The starting design is a 94-residue minibinder modelled against a DUF814 domain-containing protein from Lentisphaerota.

Target sequence: MWVYPLPQGWMAYAGKTDADNDLLSCSFARKTDYWFHAHAVPGSHVILRGPENCAPDRMLLELAAGIAAWHSKARHSGSCNVDCTLAVNVSKPPGAPPGTVSLSRSRLLKVKPGLWVDSAAPELF

Starting binder: MSEEEAIEEIIERLLARFEREGYSEEYLERARESARIFARAVLEKLRRRGRRLTPAHREVLYRVMLSWGEAMADGKPFFMDAEGKPLEIDIRVP

Modelled complex:
């Protein structure tokens, strides 16, 4: 899996494989983590986790959504709709294939596919 | 210090955090063994790519181990994939 250190102590985790996606969504994610996936296309599951008792601002949500779009079939589009929800709303239906999950709630973020490290990466990285 | 010594410092930082959070000595010993295997696998991967374990990599490695250790505590091998191999990660830094 890919690990992206983000500003203010936030971390994004992106699956490389369907097994990674299951591991992230079904075992790693906490109920309060944010979950991202490029809407209606094959792509990585992305978990966004921050410091305790912190909510992500819009910029952090858009960075994580951009990572999800980058690691998807929509990478080369000029914009991509990305599902965004709390990980508590993500579940694995019985018998679902690897990397397939169900969302009880989601909203769409429209973002340009892109990586944090390609824009304003901290000098320490 | 050597990169191997840096890994041991990261592991001790992790275990000190788990001890403060009330994890048992049995948990700490299992976590130590698994953390060492995982962290050495990450170091080997960095070296194959011509990279060093920089202070930035050390901090990210610590935070990954903390997050995964807490998520995987309940009787499962720490820092392992579904096949029981060390979790494979790519830290994306500039």
């Amino acid at each position: 899996m890919w690990v992206y250190p983000l500003p203010q102590g936030w971390m994004a985790y992106a699956g490389k494989t369907d097994a990674d996606n299951d591991l992230l969504s079904c075992s790693f994610a906490r109920k309060t983590d944010y979950w991202f996936h490029a809407h209606a296309v094959p792509g990585s599951h992305v978990i966004l986790r921050g410091p305790e008792n912190c909510a992500p601002d819009r910029m952090l949500l858009e960075l994580a959504a951009g990572i999800a779009a980058w690691h998807s079939k929509a990478r080369h589009s000029g914009s991509c709709n990305v599902d965004c929800t709390l990980a508590v709303n993500v579940s694995k239906p019985p018998g679902a294939p690897p990397g397939t999950v169900s969302l009880s709630r989601s909203r769409l973020l429209k973002v340009k596919p892109g990586l944090w490290v390609d824009s304003a990466a901290p000098e320490l990285f | 210090m050597s990169e191997e010594e840096a890994i041991e410092e990261i592991i001790e930082r992790l275990l000190a955090r788990f001890e403060r959070e009330g994890y048992s000595e049995e948990y700490l010993e299992r976590a130590r063994e698994s953390a060492r295997i995982f962290a050495r696998a990450v170091l080997e991967k960095l070296r194959r790519r011509g990279r060093r374990l920089t202070p930035a990599h050390r901090e990210v490695l610590y935070r990954v181990m903390l997050s995964w250790g807490e998520a995987m505590a309940d009787g499962k091998p720490f820092f392992m994939d579904a096949e029981g191999k060390p979790l494979e990660i790519d830290i994306r830094v500039p």

All structures and binding changes here come from a computational model judging predicted interfaces, and none is measured.

The binder sits on the target mainly through its third helix and its C-terminal stretch. Along the helix, Val60, Arg63 and Val64 rest on the target's sheet at Pro5, Met11 and Val3. Binder Ser67, Trp68 and Ala71 gather around target Phe28, and binder Glu70 forms a salt bridge with target Arg30. Further along the binder, Glu88, Asp90 and Arg92 make backbone hydrogen bonds to the target's first strand at Met1 and Val3, and the chain ends against target Phe125.

## Mutant 1: W68F+A71K+I91L

When W68F+A71K+I91L is introduced, the predicted complex is much tighter. On the binder's third helix, Phe68 keeps the tryptophan's contacts with target Met1 and Phe28 but gives up Leu23 and Leu24, while binder Leu87 picks up Leu23. Lys71 reaches target Ser27 as well as Phe28. On the binder's strand, Leu91 settles against target Val3, which isoleucine only grazed.

Binder Ile89 leaves target Val3, and binder Asp90 loses its salt bridge to target Lys16. Better nonpolar fit plausibly outweighs those losses, although no single mutation can take the credit. All three carry forward in the best design so far.

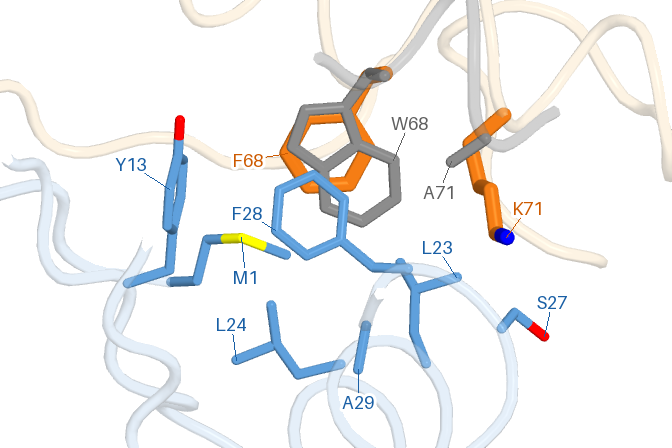
W68F and A71K near target Met1, Leu23, Ser27 and Phe28, with old side chains gray, new ones orange and target residues blue. The close-ups each come from a single predicted structure, whose polar contacts are dashed; the text follows the consensus of the predictions, so the two can differ.

## Mutant 2: L91F

With L91F, predicted affinity stays about where it is. The larger ring keeps the contact with target Val3 and extends to Leu124. The binder shifts, so that its Ser67 gains a hydrogen bond to target Tyr13 while its Arg92 stops packing against target Trp2 and Val3. Those gains and losses may simply cancel, and Leu91 stays.

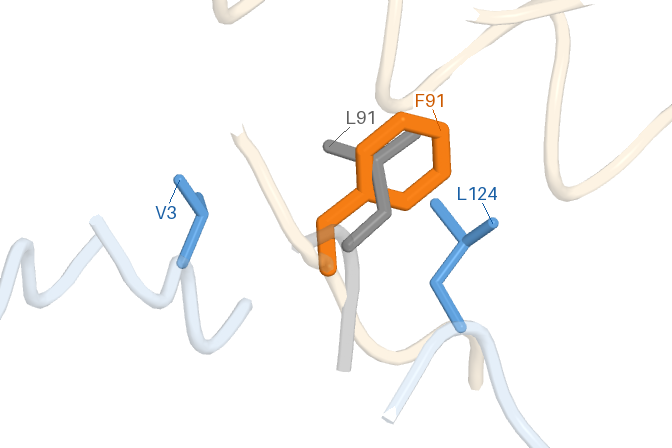
L91F with target Val3 and Leu124.

## Mutant 3: R63M+E88R+D90V

From what the model says, R63M+E88R+D90V likely diminishes binding a great deal. Binder Arg63 lies against target Met11 and hydrogen-bonds to the Gly9 backbone, whereas methionine finds no lasting partner. Arg88 keeps its backbone bond but puts a positive charge near target Lys16. Val90 adds a contact with target Glu123 and loses the backbone bond to Met1.

The binder also moves, and its Val64 and Leu87 lose their packing. Repulsion, frayed strand pairing and a looser helix could each contribute. None of these mutations is kept.

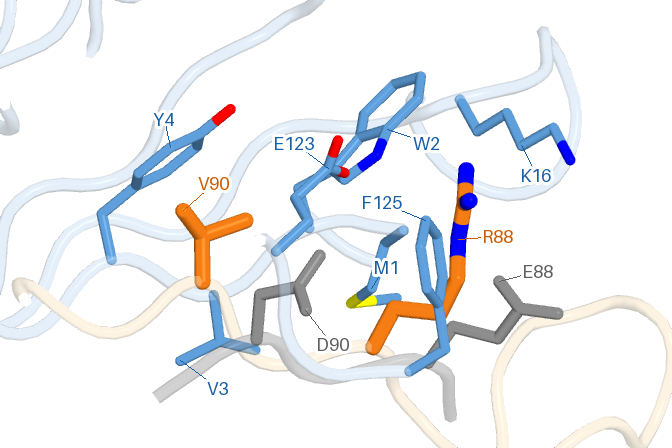
D90V and E88R near target Met1, Trp2, Lys16 and Glu123, with the old binder laid onto the new pose.

## Mutant 4: R92M

The R92M change seems to do little to modelled binding. Like arginine, methionine in this tail position lies along target Trp2, Val3 and Tyr4 and keeps the backbone bond to Val3. It also reaches Pro122. This suggests that a long side chain matters more here than a charge. As the binder shifts, it gains contacts with target Phe125 and Trp10 and loses some with Met1 and Leu23. Arg92 remains.

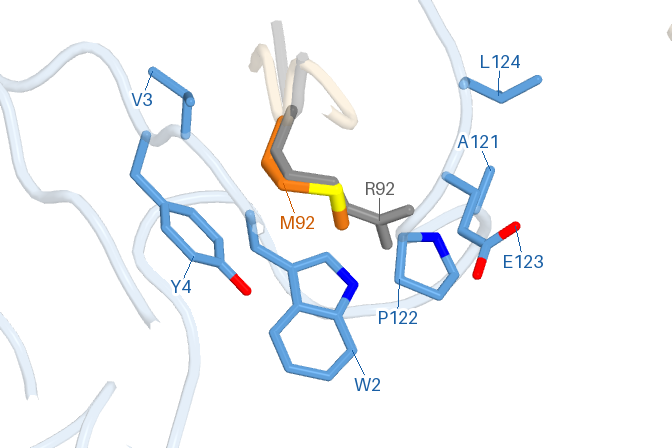
R92M beside target Trp2, Val3, Tyr4 and Pro122.

## Mutant 5: F68L+R92K+P94S

When F68L+R92K+P94S is introduced, the modelled complex is much weaker. Leu68 still meets target Phe28 but no longer reaches Met1. Lys92 keeps the backbone bond and the contact with target Tyr4, but loses the packing against Trp2 and Val3. At the binder's tip, proline only brushes target Leu124 and serine only brushes Val117.

The repositioned binder regains the salt bridge from its Asp90 to target Lys16 and brings its Phe78 onto target Leu23. Thinner coverage of the target's first strand may outweigh both gains, though the mutations cannot be judged separately. The set is dropped.

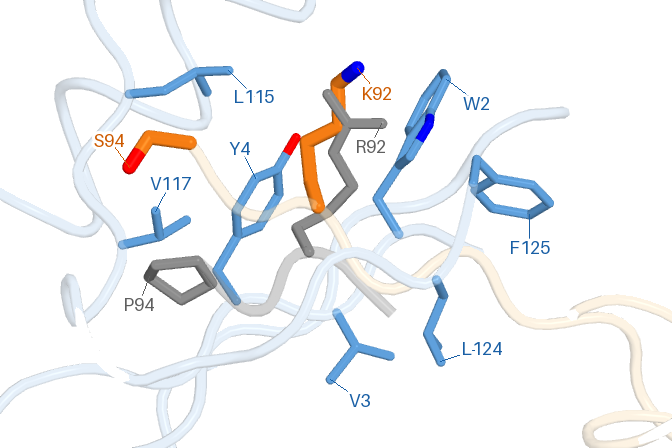
R92K and P94S with target Trp2, Val3, Tyr4, Val117 and Leu124.

## Mutant 6: R63K

With R63K, affinity for the target is expected to increase. Lysine on the third helix rests against target Met11 as arginine does, but lacks the hydrogen bond to the Gly9 backbone. The contacts do not explain the gain, although they suggest that this bond is dispensable. Lys63 joins the three earlier mutations in the best design so far.

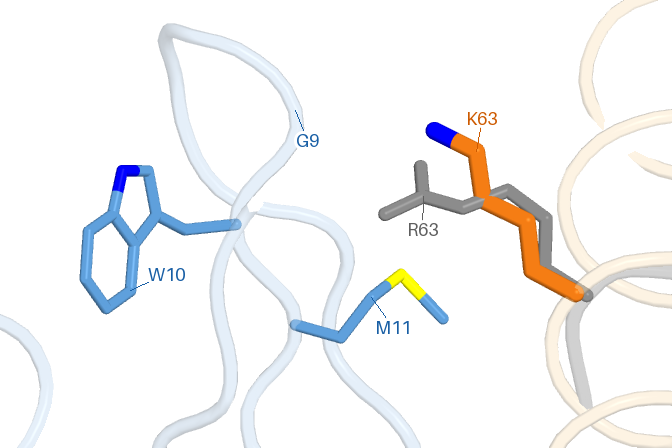
R63K next to target Gly9, Trp10 and Met11.

## Mutant 7: F68Y

According to the model, F68Y likely weakens binding sharply. In the best design so far, binder Phe68 sits among target Met1, Tyr13 and Phe28. The tyrosine mutant cannot be placed reliably, so its contacts are unknown. One reading is that this largely nonpolar site lacks the room or a well-placed partner for an added hydroxyl. Phe68 is retained.

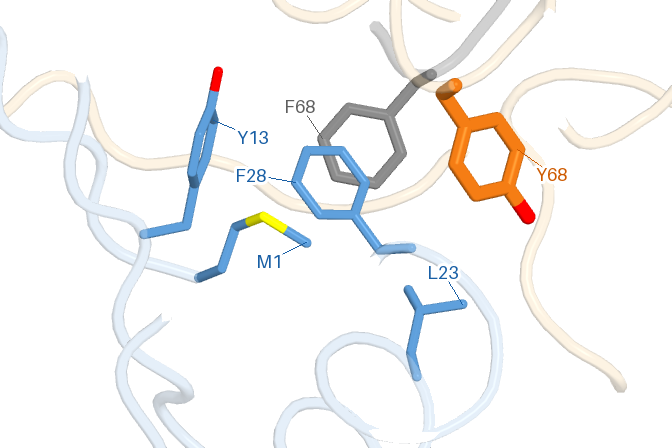
F68Y with target Met1, Tyr13, Leu23 and Phe28.

## Mutant 8: V60I

The V60I change seems to hurt predicted binding badly. Both side chains touch target Pro5 from the third helix, but with isoleucine the binder shifts. Its Lys71 loses a hydrogen bond to the backbone of target Ser27, and its Arg92 loses packing against target Val3. The fit at Pro5 may be so close that one extra carbon disturbs distant parts of the interface. Val60 stays.

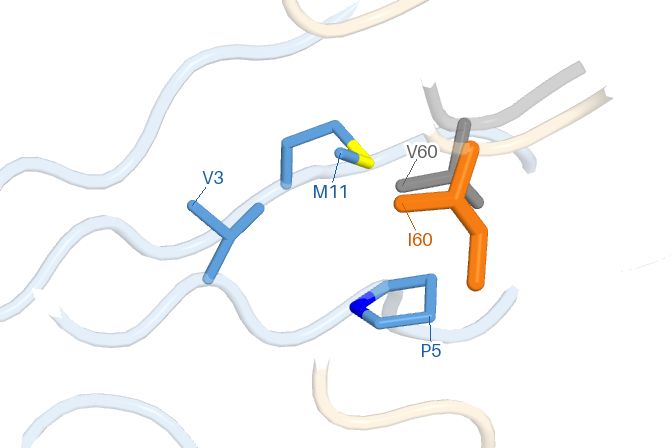
V60I near target Val3, Pro5 and Met11.

## Mutant 9: P94F

When P94F is introduced, the computed complex is far weaker. In the best design so far, the binder's terminal proline rests on target Trp116 and Val117. Phenylalanine goes to target Tyr4 and Leu124 instead. The binder moves, gaining the salt bridge from its Asp90 to target Lys16 but losing the packing of its Arg92 against target Val3. A large ring may redirect the tail in a way that compact, rigid proline does not. Pro94 is kept.

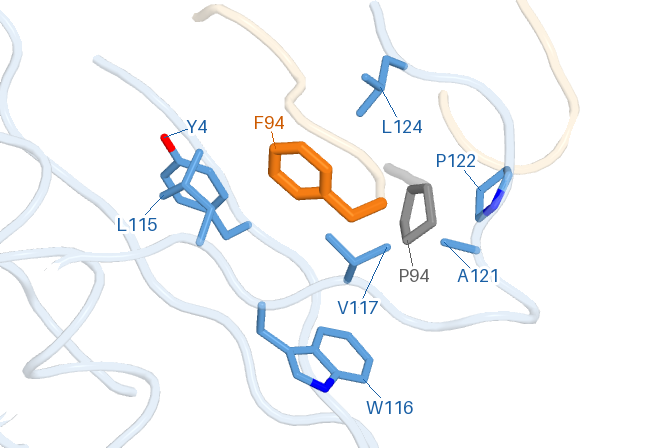
P94F with target Tyr4, Trp116, Val117 and Leu124.

## Mutant 10: K76R+E88D+D90E

In the case of K76R+E88D+D90E, modelled affinity will probably stay put. Binder Lys76, in a loop, hardly reaches target Ser27, and arginine there makes no consistent contact. The two acidic swaps preserve the backbone bonds to target Met1 and Val3, and Glu90 still lies against Trp2. That tolerance makes sense for positions working largely through their main chain.

Elsewhere, binder Arg92 gains target Phe125, while binder Lys71 loses its bond to target Ser27. The best design so far is unchanged.

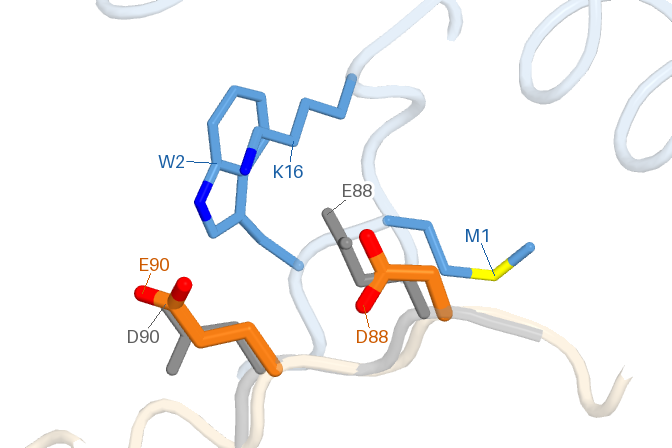
D90E and E88D beside target Met1, Trp2 and Lys16.

## Mutant 11: P94W

From what the model says, P94W likely diminishes binding by a wide margin. Tryptophan keeps the proline's partners, target Trp116 and Val117, and adds Tyr4. Binder Ile89 and Asp90 gain contacts too, but the binder shifts and its Lys71 loses the bond to target Ser27.

Touching Trp116 and Val117 is evidently not enough. Both aromatic replacements move the binder, which points to excess bulk or the loss of proline's backbone constraint. Pro94 stays again.

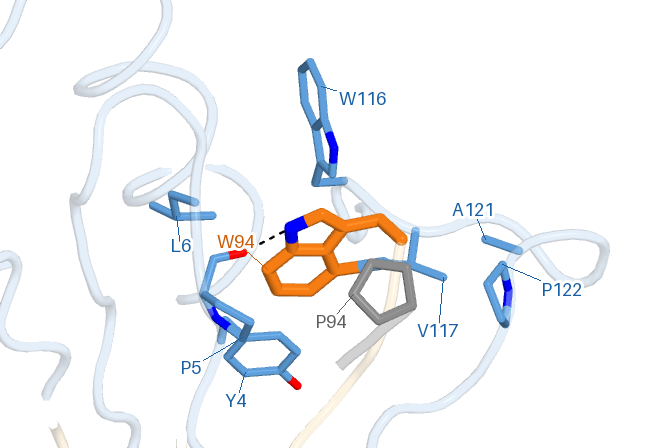
P94W near target Tyr4, Trp116 and Val117.

## Mutant 12: S67N+E70R+R92S

The S67N+E70R+R92S change seems to do considerable harm to predicted binding. Asn67 remains against target Phe28 and adds a hydrogen bond to Tyr13. Arg70 still touches target Arg30, but like charges now replace the salt bridge. Ser92 keeps its backbone bond and the contact with target Tyr4 while losing the packing on Trp2 and Val3, and binder Pro94 slips off target Val117.

The charge reversal and the shortened tail side chain are both reasonable suspects, but this mutant isolates neither. All three mutations are discarded.

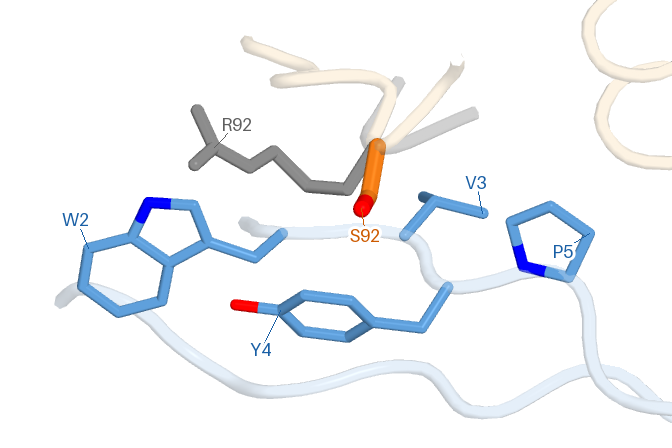
R92S with target Trp2, Val3, Tyr4 and Pro5.

## Mutant 13: S67R

When S67R is introduced, the complex is predicted to be much weaker. Binder Ser67 lies where the third helix meets target Phe28, and with arginine the model finds no dependable arrangement. A long, charged side chain may not fit there, though there are no trustworthy new contacts to confirm that. Ser67 remains.

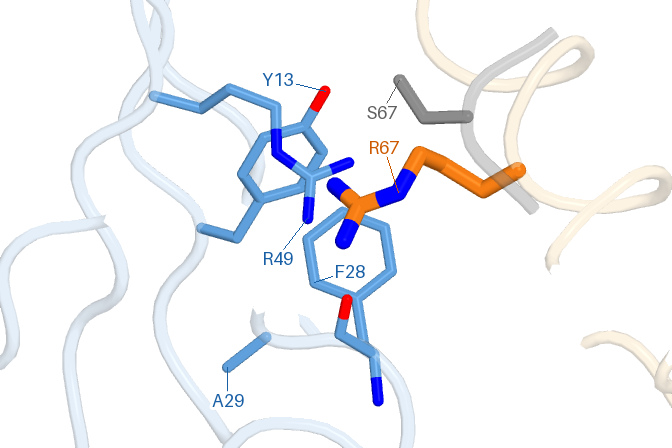
S67R laid onto the earlier design's pose, with target Tyr13, Phe28, Ala29 and Arg49.

## Mutant 14: V60Q

With V60Q, computed affinity drops steeply. Valine offers target Pro5 a small nonpolar surface, whereas glutamine is longer and polar, and the mutant's placement is uncertain. Because nonpolar isoleucine also fares poorly, size or shape is a more likely common cause than polarity alone. Val60 is retained.

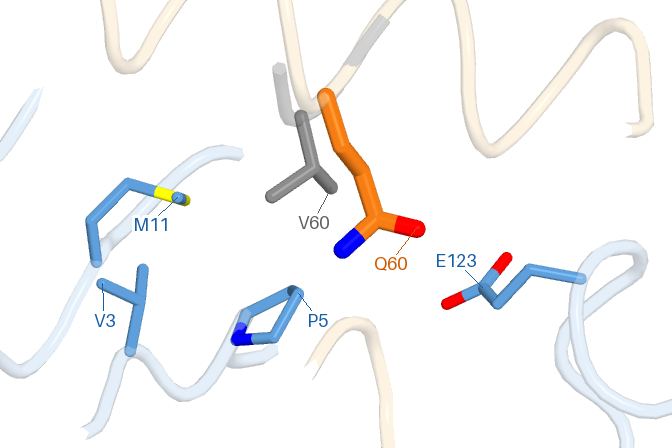
V60Q with target Val3, Pro5, Met11 and Glu123.

## Mutant 15: V93A

Going by the model, V93A likely reduces binding greatly. In the best design so far, Val93 in the binder's tail also leans on target Pro5. Alanine removes two methyl groups, and no reliable bound structure emerges. Valine may be needed to cover Pro5 and hold down the tail just past the strand pairing. Val93 stays.

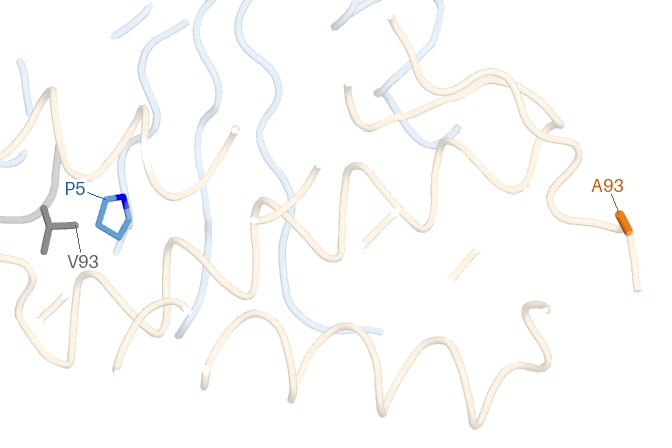
V93A laid onto the earlier design's pose, beside target Pro5.

## Mutant 16: E70M

The E70M change seems to hurt modelled binding a lot. Binder Glu70 pairs with target Arg30, while neutral methionine makes no stable contact. Binder Lys71 also loses its bond to target Ser27, and binder Pro94 loses target Val117. This single mutation suggests that the salt bridge helps seat the third helix, which also fits the mutant containing E70R. Glu70 is kept.

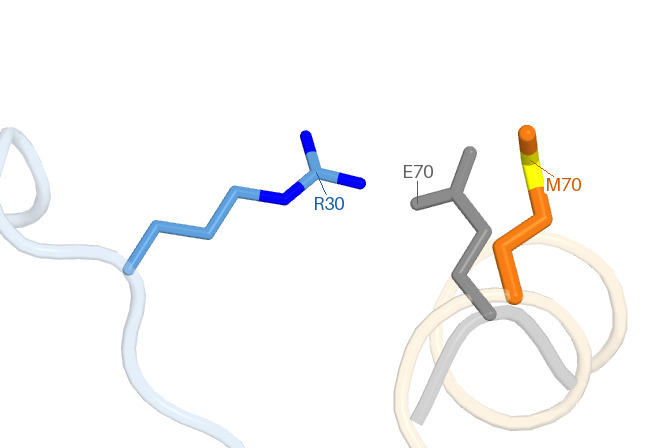
E70M with target Arg30.

## The final design and what the target wants

The best design overall is mutant 6, which carries R63K+W68F+A71K+I91L. It is predicted to bind far better than the starting design, and its interface is modelled with confidence.

Final binder: MSEEEAIEEIIERLLARFEREGYSEEYLERARESARIFARAVLEKLRRRGRRLTPAHREVLYKVMLSFGEKMADGKPFFMDAEGKPLEIDLRVP

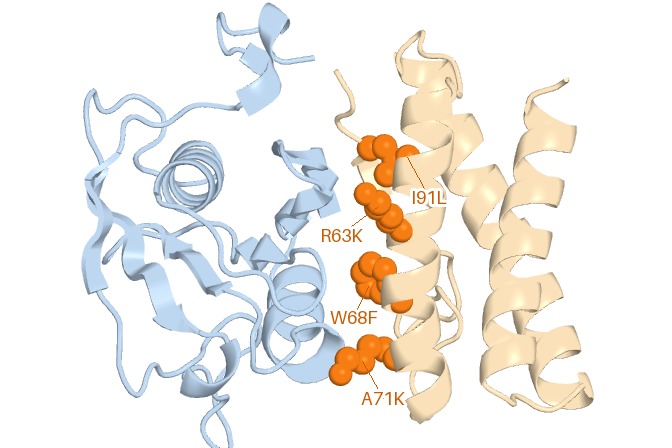
The whole final complex, with the target pale blue, the binder pale orange and side chains that differ from the start as orange spheres.

The predictions favor a binder that pairs its backbone with target Met1 and Val3 and lays a closely fitted helix from target Pro5 to Phe28. On that helix, they favor compact Val60 against target Pro5, small Ser67 beside target Phe28, Phe68 among target Met1, Tyr13 and Phe28, and acidic Glu70 opposite target Arg30. Lysine is preferred to arginine at binder position 63, while the benefit of Lys71 and Leu91 is seen only together with W68F.

Along the binder's strand and tail, positions 88 and 90 tolerate swapping their acidic residues, 91 accepts leucine or phenylalanine, and 92 suits arginine or methionine lying across target Trp2, Val3 and Tyr4. The chain does best ending in Val93 and Pro94.

The predictions argue against larger side chains at binder position 60, arginine at 67, a hydroxyl on the ring at 68, loss of the negative charge at 70, trimming 93 to alanine and large aromatics at 94. An added contact is no guarantee of better predicted binding, especially when the rest of the binder moves with it.